# Recognition of a DUF3892 protein by an antibody Fv

The target was a DUF3892 domain-containing protein from Thermaceae. The site in question lay across several of its strands and the neighbouring loops, and the binder was an antibody Fv.

Target sequence: MFGFFSKRDEHVQSEGDRAFLVRVRTTKSGEVVQLRLTKGGEISSSEEGGYYVRKAIVAPKSLDRAVLEIWFDRGYKPKRKEVEGGELVPIREWE

Starting design: VH: EVQLVQSGAEVKKPGSSVKVSCKASGYTFSDSIISWVRQAPGQGLEWMGEIILYFDAAYYAQKFQGRVTITADESTSTAYMELSSLRSEDTAVYYCARVDENLAFVLAYWGQGTLVTVSS VL: NFMLTQPHSVSESPGKTVTISCTRSSGDISGSFVQWYQQRPGSAPTTVIYRADERASGVPDRFSGSIDSSSNSASLTISGLKTEDEADYYCQSLDLILNDNVFGGGTKLTVL

This is the structural model for those sequences.
């Protein structure tokens, strides 16, 4: 299994080696917003070792609001994902 | 340092309009949300609406829908709130505030306030 | 659509602890962000607590916030009261689903 069939996260897609893409659907309107989360930019080191992002979202059409949080391990693998005011969209549903 | 400096106090007659300015400095104006809150004498705080500058879009509290217009001029880093059809109940201090969306959309920085007095 | 109810006033002696409540009339208090602001006479409000329990930069650790789901309320607790804490305190709720920005009626804290 050494890197050949790496498990991928249901919601967090790698974009190269420096960023991730996620999509959030806001609860009120259902508007979907795509976010690009960069290592060292939006994603910062955690005091517990590993990484963390908290991203505030204002949807451009509806003006709906949501807040995304993702906790990563030391290898940048997501271990916990939470959204207030919305839900993460599974990658299989991206078009 | 983030600063919001508002226009001076105004005295208005019932039925007229007022336009309060809020000049921002110390941060990138176009990347922000500016909220407007008023406070009648001896009363509490009341949210009126906001402008999301990076979308050039405004959202209003339902109570003020149809009477309030919130705009901005990016070239002068200035937000504006205009309230029309003024009544004596609109006598209040009007505040602008910068929203910090990464701190859960808290109103993090406030202007000094603008007293608007509506009397005959 | 909902109201936030605060006591009109509270008072307590220096060095003591006070708790200011903020009760939501309908819908769950935990389904929104709760913020707390301090306003001294003649001044604009300043942030004390955001997201129910996070202190704003520069706010002493004797200020704390909490949620009680059973009473559908938020609380601001100030321990070790100082005379400089005498102010009006407002809770505010941002409902991320409804985009409602509702302020409580405010609480005047007197430090005797």
């Amino acid at each position: 299994m050494f890197g050949f069939f790496s498990k991928r996260d249901e919601h967090v897609q790698s974009e190269g080696d420096r960023a991730f893409l996620v999509r959030v659907r806001t609860t009120k309107s259902g508007e979907v917003v795509q976010l690009r989360l960069t290592k060292g930019g939006e994603i910062s080191s955690s005091e517990e070792g590993g990484y963390y992002v908290r991203k505030a979202i204002v949807a451009p059409k509806s003006l709906d609001r949501a807040v995304l949080e993702i906790w990563f391990d030391r290898g940048y693998k997501p271990k916990r994902k939470e959204v207030e005011g919305g839900e993460l969209v599974p990658i299989r549903e991206w078009e | 340092e983030v600063q919001l400096v508002q226009s001076g106090a105004e005295v208005k007659k019932p039925g007229s309009s007022v336009k309060v300015s809020c000049k921002a400095s110390g941060y990138t104006f176009s990347d922000s949300i500016i909220s407007w809150v008023r406070q009648a004498p001896g009363q509490g705080l009341e949210w009126m609406g906001e402008i999301i500058l990076y979308f050039d879009a405004a959202y209003y509290a339902q109570k003020f829908q149809g009477r309030v217009t919130i705009t901005a001029d990016e070239s002068t880093s200035t937000a504006y709130m205009e309230l029309s059809s003024l009544r004596s109940e609109d006598t209040a201090v009007y505040y602008c505030a910068r929203v910090d969306e990464n701190l859960a959309f808290v109103l993090a920085y406030w202007g000094q306030g603008t007293l608007v007095t509506v009397s005959s | 659509n909902f109201m936030l109810t605060q006591p009109h006033s509270v008072s307590e002696s220096p060095g003591k602890t006070v708790t200011i409540s903020c009760t939501r009339s309908s819908g769950d208090i935990s389904g929104s962000f709760v913020q707390w602001y301090q306003q001294r006479p003649g001044s604009a409000p300043t942030t004390v607590i955001y997201r129910a329990d996070e202190r704003a930069s520069g706010v002493p650790d004797r200020f704390s916030g909490s949620i009680d789901s059973s009473s559908n309320s938020a609380s601001l607790t100030i321990s070790g009261l100082k005379t400089e804490d005498e102010a009006d305190y407002y809770c505010q709720s941002l409902d991320l689903i409804l985009n409602d920005n509702v302020f409580g009626g405010g609480t005047k804290l007197t430090v005797l």

The strands supplied hydrophobic residues such as A56, V58, L63 and V67, alongside charged ones such as R54, D64, R65 and E84. The loops added T27, K28, P60, S62 and G85. Numbering here is sequential along each chain and follows no antibody scheme. Binder residues are marked heavy-chain or light-chain, and unmarked residues belong to the target. All structures and effects on binding were computed by a predictive model, and none was measured at the bench.

## Heavy-chain CDR2 and light-chain CDR3

The first variant, heavy-chain F55Y with light-chain L96Y+I97N, scored far above the starting design, which could not be placed reliably on the target. Heavy-chain Y55 rested against V58, A59 and P60 and hydrogen-bonded to the V58 backbone. Light-chain Y96 lay against R65, E84 and G85 and hydrogen-bonded to E84, while light-chain N97 only grazed T27 and K28. Tyrosine offers a broad ring and a polar tip, which plausibly suited this mixed surface, but no substitution could be credited alone. All three were carried forward in the running best.

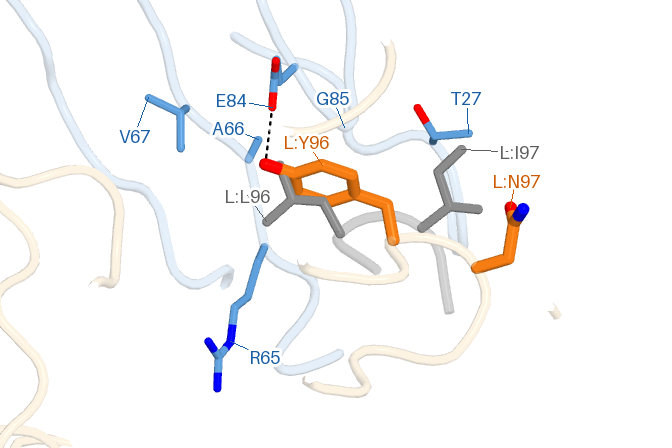
Light-chain L96Y+I97N is shown near T27, R65, E84 and G85, with old side chains in gray, new ones in orange and target residues in blue. Throughout, dashed lines are the polar contacts of just the one model drawn; the description keeps to bonds found in a majority of the models.

## The surroundings of R54 and R65

Heavy-chain L103G was predicted to be advantageous and joined the running best. The leucine, in CDR3, had merely brushed R54, and the glycine made no lasting contact. Elsewhere, light-chain N99 moved its hydrogen bond from D64 to the L63 backbone. Shedding an underused side chain may have let the loop settle more comfortably, though the contacts did not establish this.

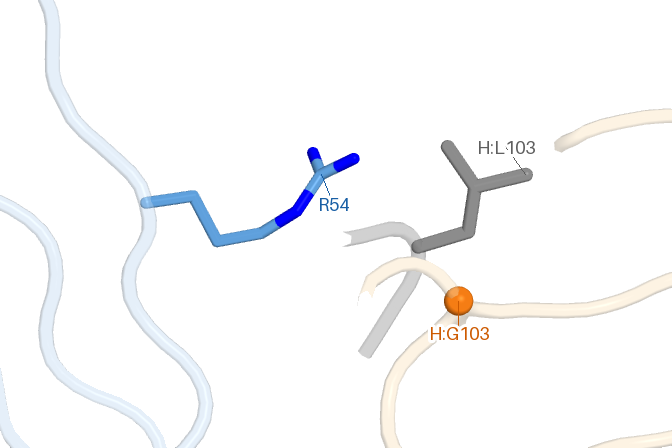
Heavy-chain L103G is shown beside target R54.

Light-chain E54G+L94K+N99Y was expected to hurt greatly and was not kept. Beforehand, light-chain E54 in CDR2 had lightly touched R54. In CDR3, light-chain L94 had skimmed R65 and light-chain N99 had bonded to the L63 backbone. Afterwards, no dependable binding arrangement emerged. A lysine near R65 could have been repelled and a tyrosine could have crowded the asparagine's place, but these effects could not be separated.

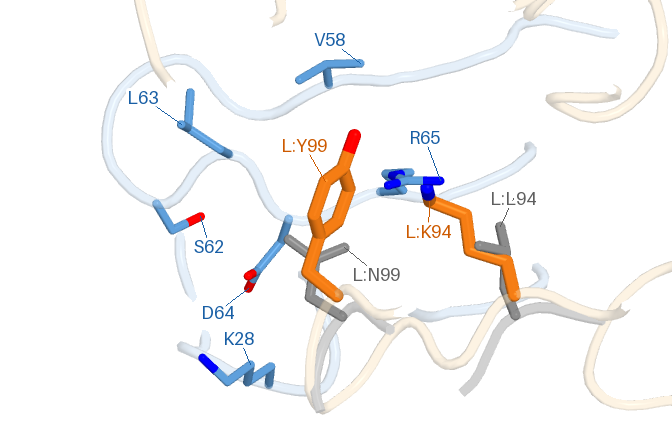
Light-chain L94K+N99Y is laid onto the earlier design's pose, near K28, L63, D64 and R65.

Heavy-chain N102D scored level with the running best and was not adopted. Both versions of this CDR3 residue hydrogen-bonded to R54 through their own backbone. Such a bond needs no particular side chain, which may explain why an acid near the arginine brought no evident gain.

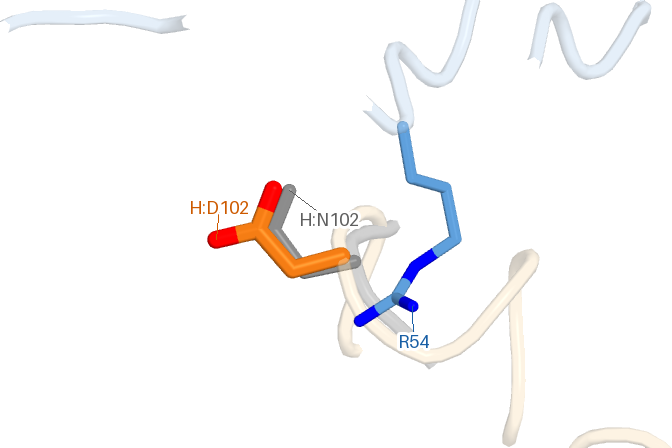
Heavy-chain N102D is shown with target R54.

## The light chain near E84 and K28

Light-chain G31S, in CDR1, was predicted to be tolerated, without benefit. Serine, like glycine, made only glancing contact with E84, so its hydroxyl apparently found no useful partner. The glycine stayed.

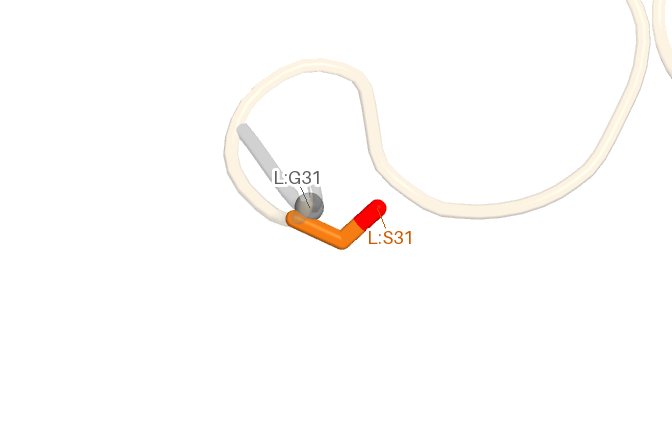
Light-chain G31S is shown with no target residue close enough to be drawn.

Light-chain N97S was expected neither to help nor to hurt. The CDR3 asparagine had grazed T27 and K28, and the shorter serine grazed only K28. Either small polar residue seemed adequate at this edge of the site, and the running best kept asparagine.

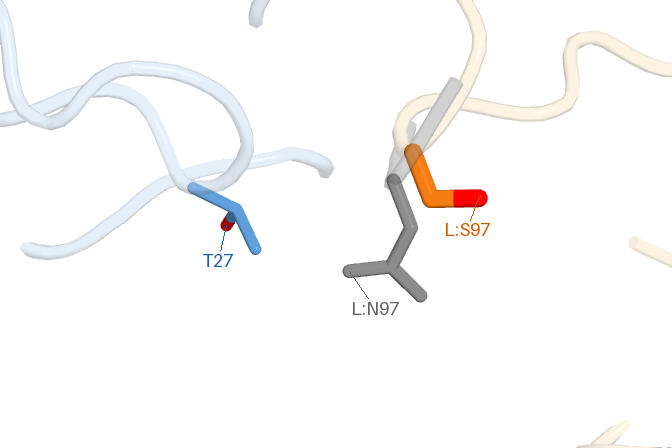
Light-chain N97S is shown next to target T27.

## The strand surface from A56 to V67

Heavy-chain F105L scored below the running best and was dropped. The CDR3 phenylalanine had covered A56, V58, R65 and V67, whereas leucine packed against only A56 and R65. The backbone bond from heavy-chain N102 to R54 also disappeared, and light-chain N99 switched from the L63 backbone to D64. Hydrophobicity alone appeared insufficient, and the ring's breadth probably mattered for reaching the valines.

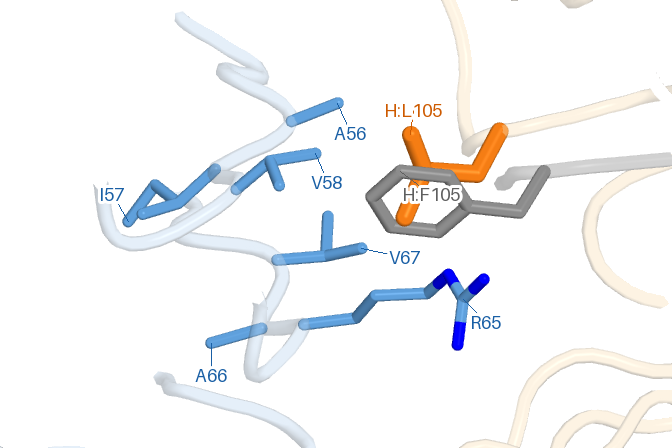
Heavy-chain F105L is shown against A56, V58, R65 and V67.

Light-chain N99G was predicted to be severely damaging, so the asparagine remained. Its hydrogen bond to the L63 backbone gave way to a faint contact between glycine and K28. Heavy-chain Y59 also lost its packing against L63, and a new backbone bond from light-chain L98 to K28 did not compensate. This single substitution suggested that the asparagine helped hold both chains in register with the target.

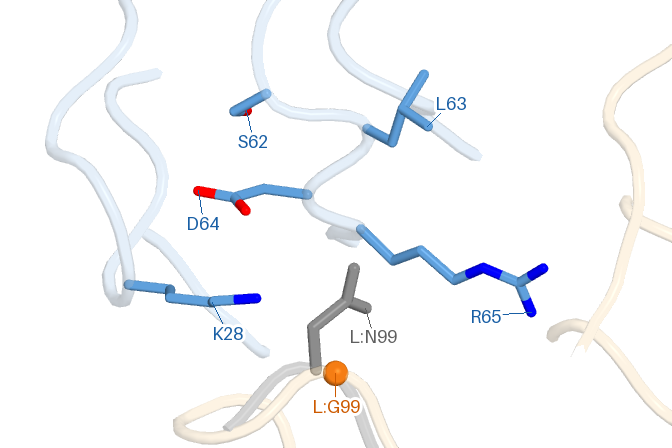
Light-chain N99G is shown among K28, S62, L63, D64 and R65.

The combination of heavy-chain Y55M with light-chain G31R+N99K scored far below the running best and was discarded. The model no longer placed the Fv with any certainty. The substitutions removed the tyrosine that had packed against V58 and P60 and bonded to the V58 backbone, along with the asparagine that had bonded to L63. They also put an arginine where glycine had just reached E84. Given the preceding variant, losing light-chain N99 might have sufficed, but each substitution's share was unknown.

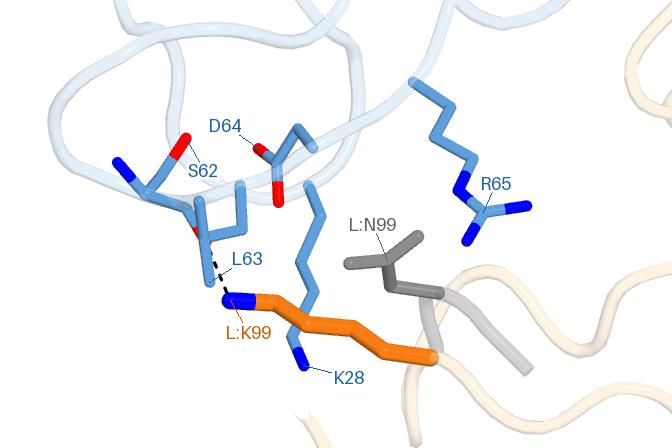
Light-chain N99K is shown with K28, S62, L63, D64 and R65.

## Side chains facing K28, L63 and R65

For heavy-chain Y59M, the prediction was essentially no change, and the tyrosine was retained. This CDR2 residue had hydrogen-bonded to K28 and leaned on L63. Methionine gave up the bond but packed against L63 and R65, so nonpolar contact may have been what the position chiefly needed. Light-chain N99 again traded the L63 backbone for D64, suggesting that this switch need not be costly in itself.

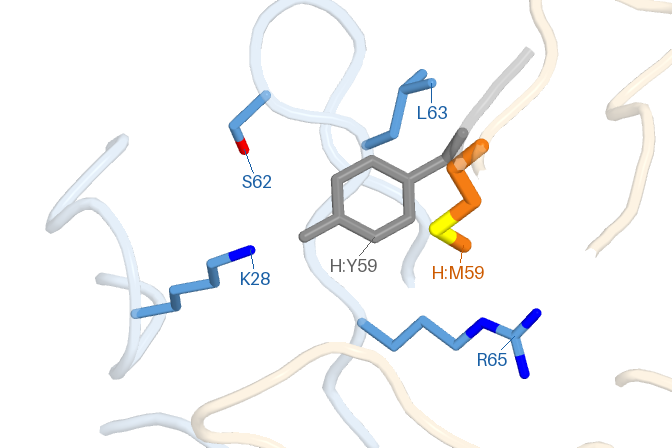
Heavy-chain Y59M is shown near K28, S62, L63 and R65.

Light-chain N97W was expected to hurt badly and was set aside. The asparagine had hardly touched T27 and K28, yet with tryptophan no trustworthy complex was modelled. Since serine had been tolerated here, excess bulk was the likeliest cause. A position with little contact can still have little room.

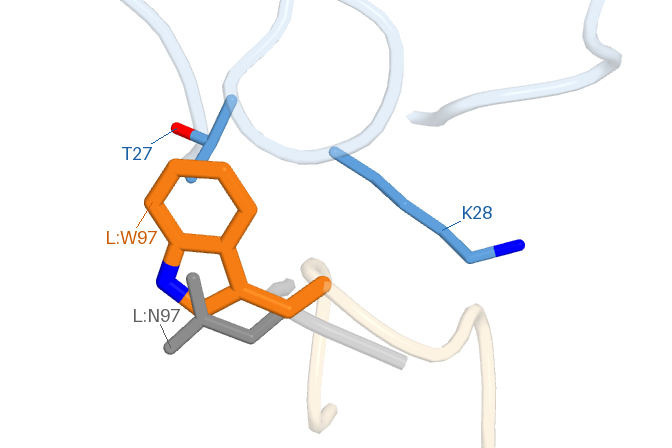
Light-chain N97W is laid onto the earlier design's pose beside T27 and K28.

Heavy-chain E50W was predicted to be highly damaging and was not carried forward. The CDR2 glutamate had formed a salt bridge with R65, and its replacement left the Fv without a well-defined placement. Tryptophan both removed the countercharge and introduced a large ring, and either could have been responsible.

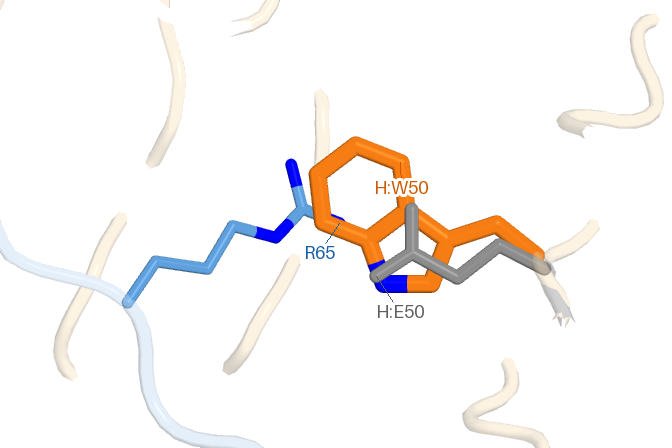
Heavy-chain E50W is laid onto the earlier design's pose next to R65.

## CDR loops beside V67 and E84

With heavy-chain F105M, the design scored far below the running best, which kept its phenylalanine. Where the ring had spanned A56, V58, R65 and V67, methionine managed only a marginal contact with R65. Together with the leucine variant, this pointed to a preference for a flat, rigid side chain over an aliphatic one.

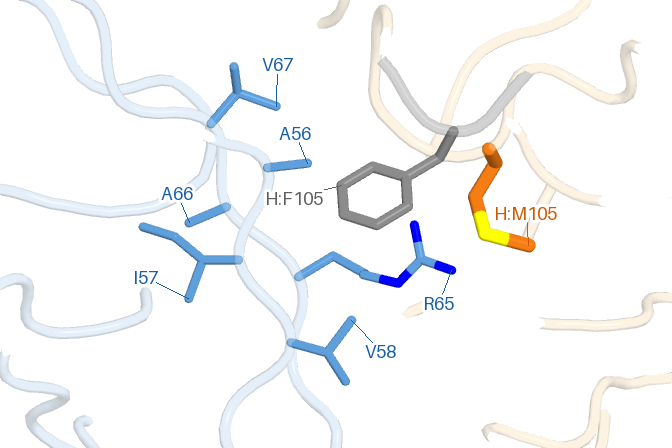
Heavy-chain F105M is shown against A56, V58, R65 and V67.

Heavy-chain A104G was expected to help and became part of the running best. Alanine had scarcely met V67, and glycine had no persistent target contact, so contacts at this position did not explain the gain. Glycine permits backbone angles that other residues disfavor, and a second one in this CDR3 may have eased the seating of heavy-chain F105.

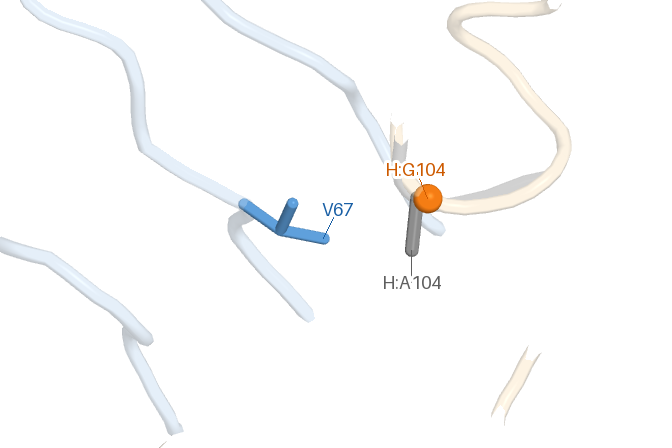
Heavy-chain A104G is shown beside target V67.

Light-chain S32I scored below the running best and was rejected. Both residues made only slight contact with E84, but with isoleucine, E84 lost its hydrogen bonds to light-chain Y96 and to the backbone of light-chain F33. The larger, branched side chain in CDR1 probably disturbed its neighbours.

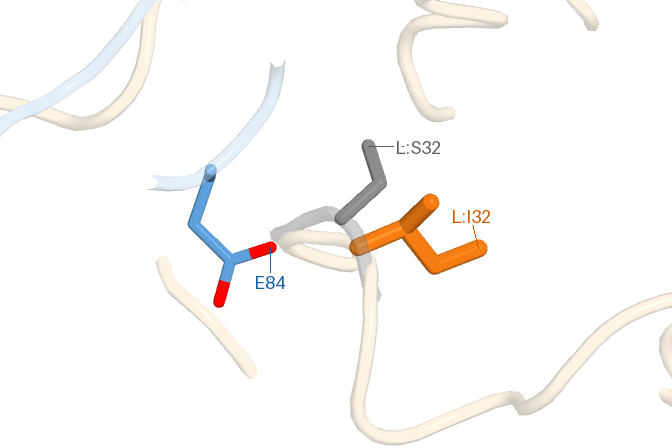
Light-chain S32I is shown beside target E84.

## The assembled interface

The overall best design carried heavy-chain F55Y+L103G+A104G and light-chain L96Y+I97N. It scored far above the start, and its interface was predicted with confidence.

Final design: VH: EVQLVQSGAEVKKPGSSVKVSCKASGYTFSDSIISWVRQAPGQGLEWMGEIILYYDAAYYAQKFQGRVTITADESTSTAYMELSSLRSEDTAVYYCARVDENGGFVLAYWGQGTLVTVSS VL: NFMLTQPHSVSESPGKTVTISCTRSSGDISGSFVQWYQQRPGSAPTTVIYRADERASGVPDRFSGSIDSSSNSASLTISGLKTEDEADYYCQSLDYNLNDNVFGGGTKLTVL

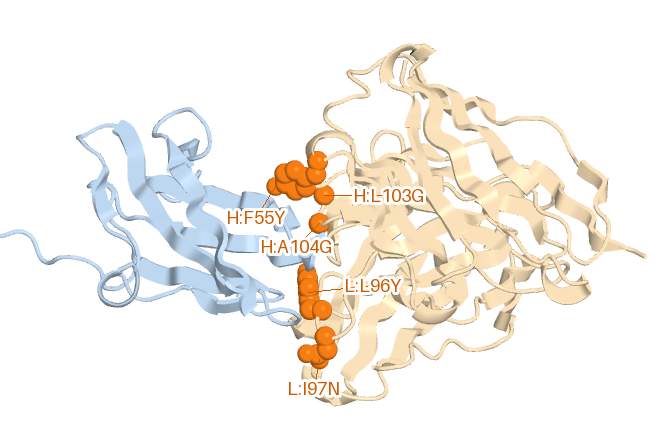
The whole final complex is shown with the target in pale blue, the binder in pale orange and side chains that differ from the start as orange spheres.

The predictions favored a binder that surrounded R65. Heavy-chain E50 supplied the countercharge, and heavy-chain F105 laid an aromatic ring across the arginine and the adjoining hydrophobic patch. Light-chain N99, a compact amide, hydrogen-bonded to R65 and to the backbone of L63 and R65. Tyrosines at heavy-chain 55 and light-chain 96 combined packing with hydrogen bonds at V58 and E84, respectively.

Around these, light-chain F33 engaged V67 and E84, and heavy-chain I52, A57 and Y59 covered L63, with methionine an acceptable stand-in for that tyrosine. R54 bonded to the backbone of heavy-chain N102 and also lay against light-chain R51, a pairing of like charges that no variant tested directly.

Among the lightly engaged positions, the predictions favored small residues: glycine at heavy-chain 103 and 104, asparagine or serine at light-chain 97, and serine at light-chain 32. They disfavored bulk at those light-chain positions, aliphatic replacements for heavy-chain F105, tryptophan in place of heavy-chain E50, and the loss of light-chain N99.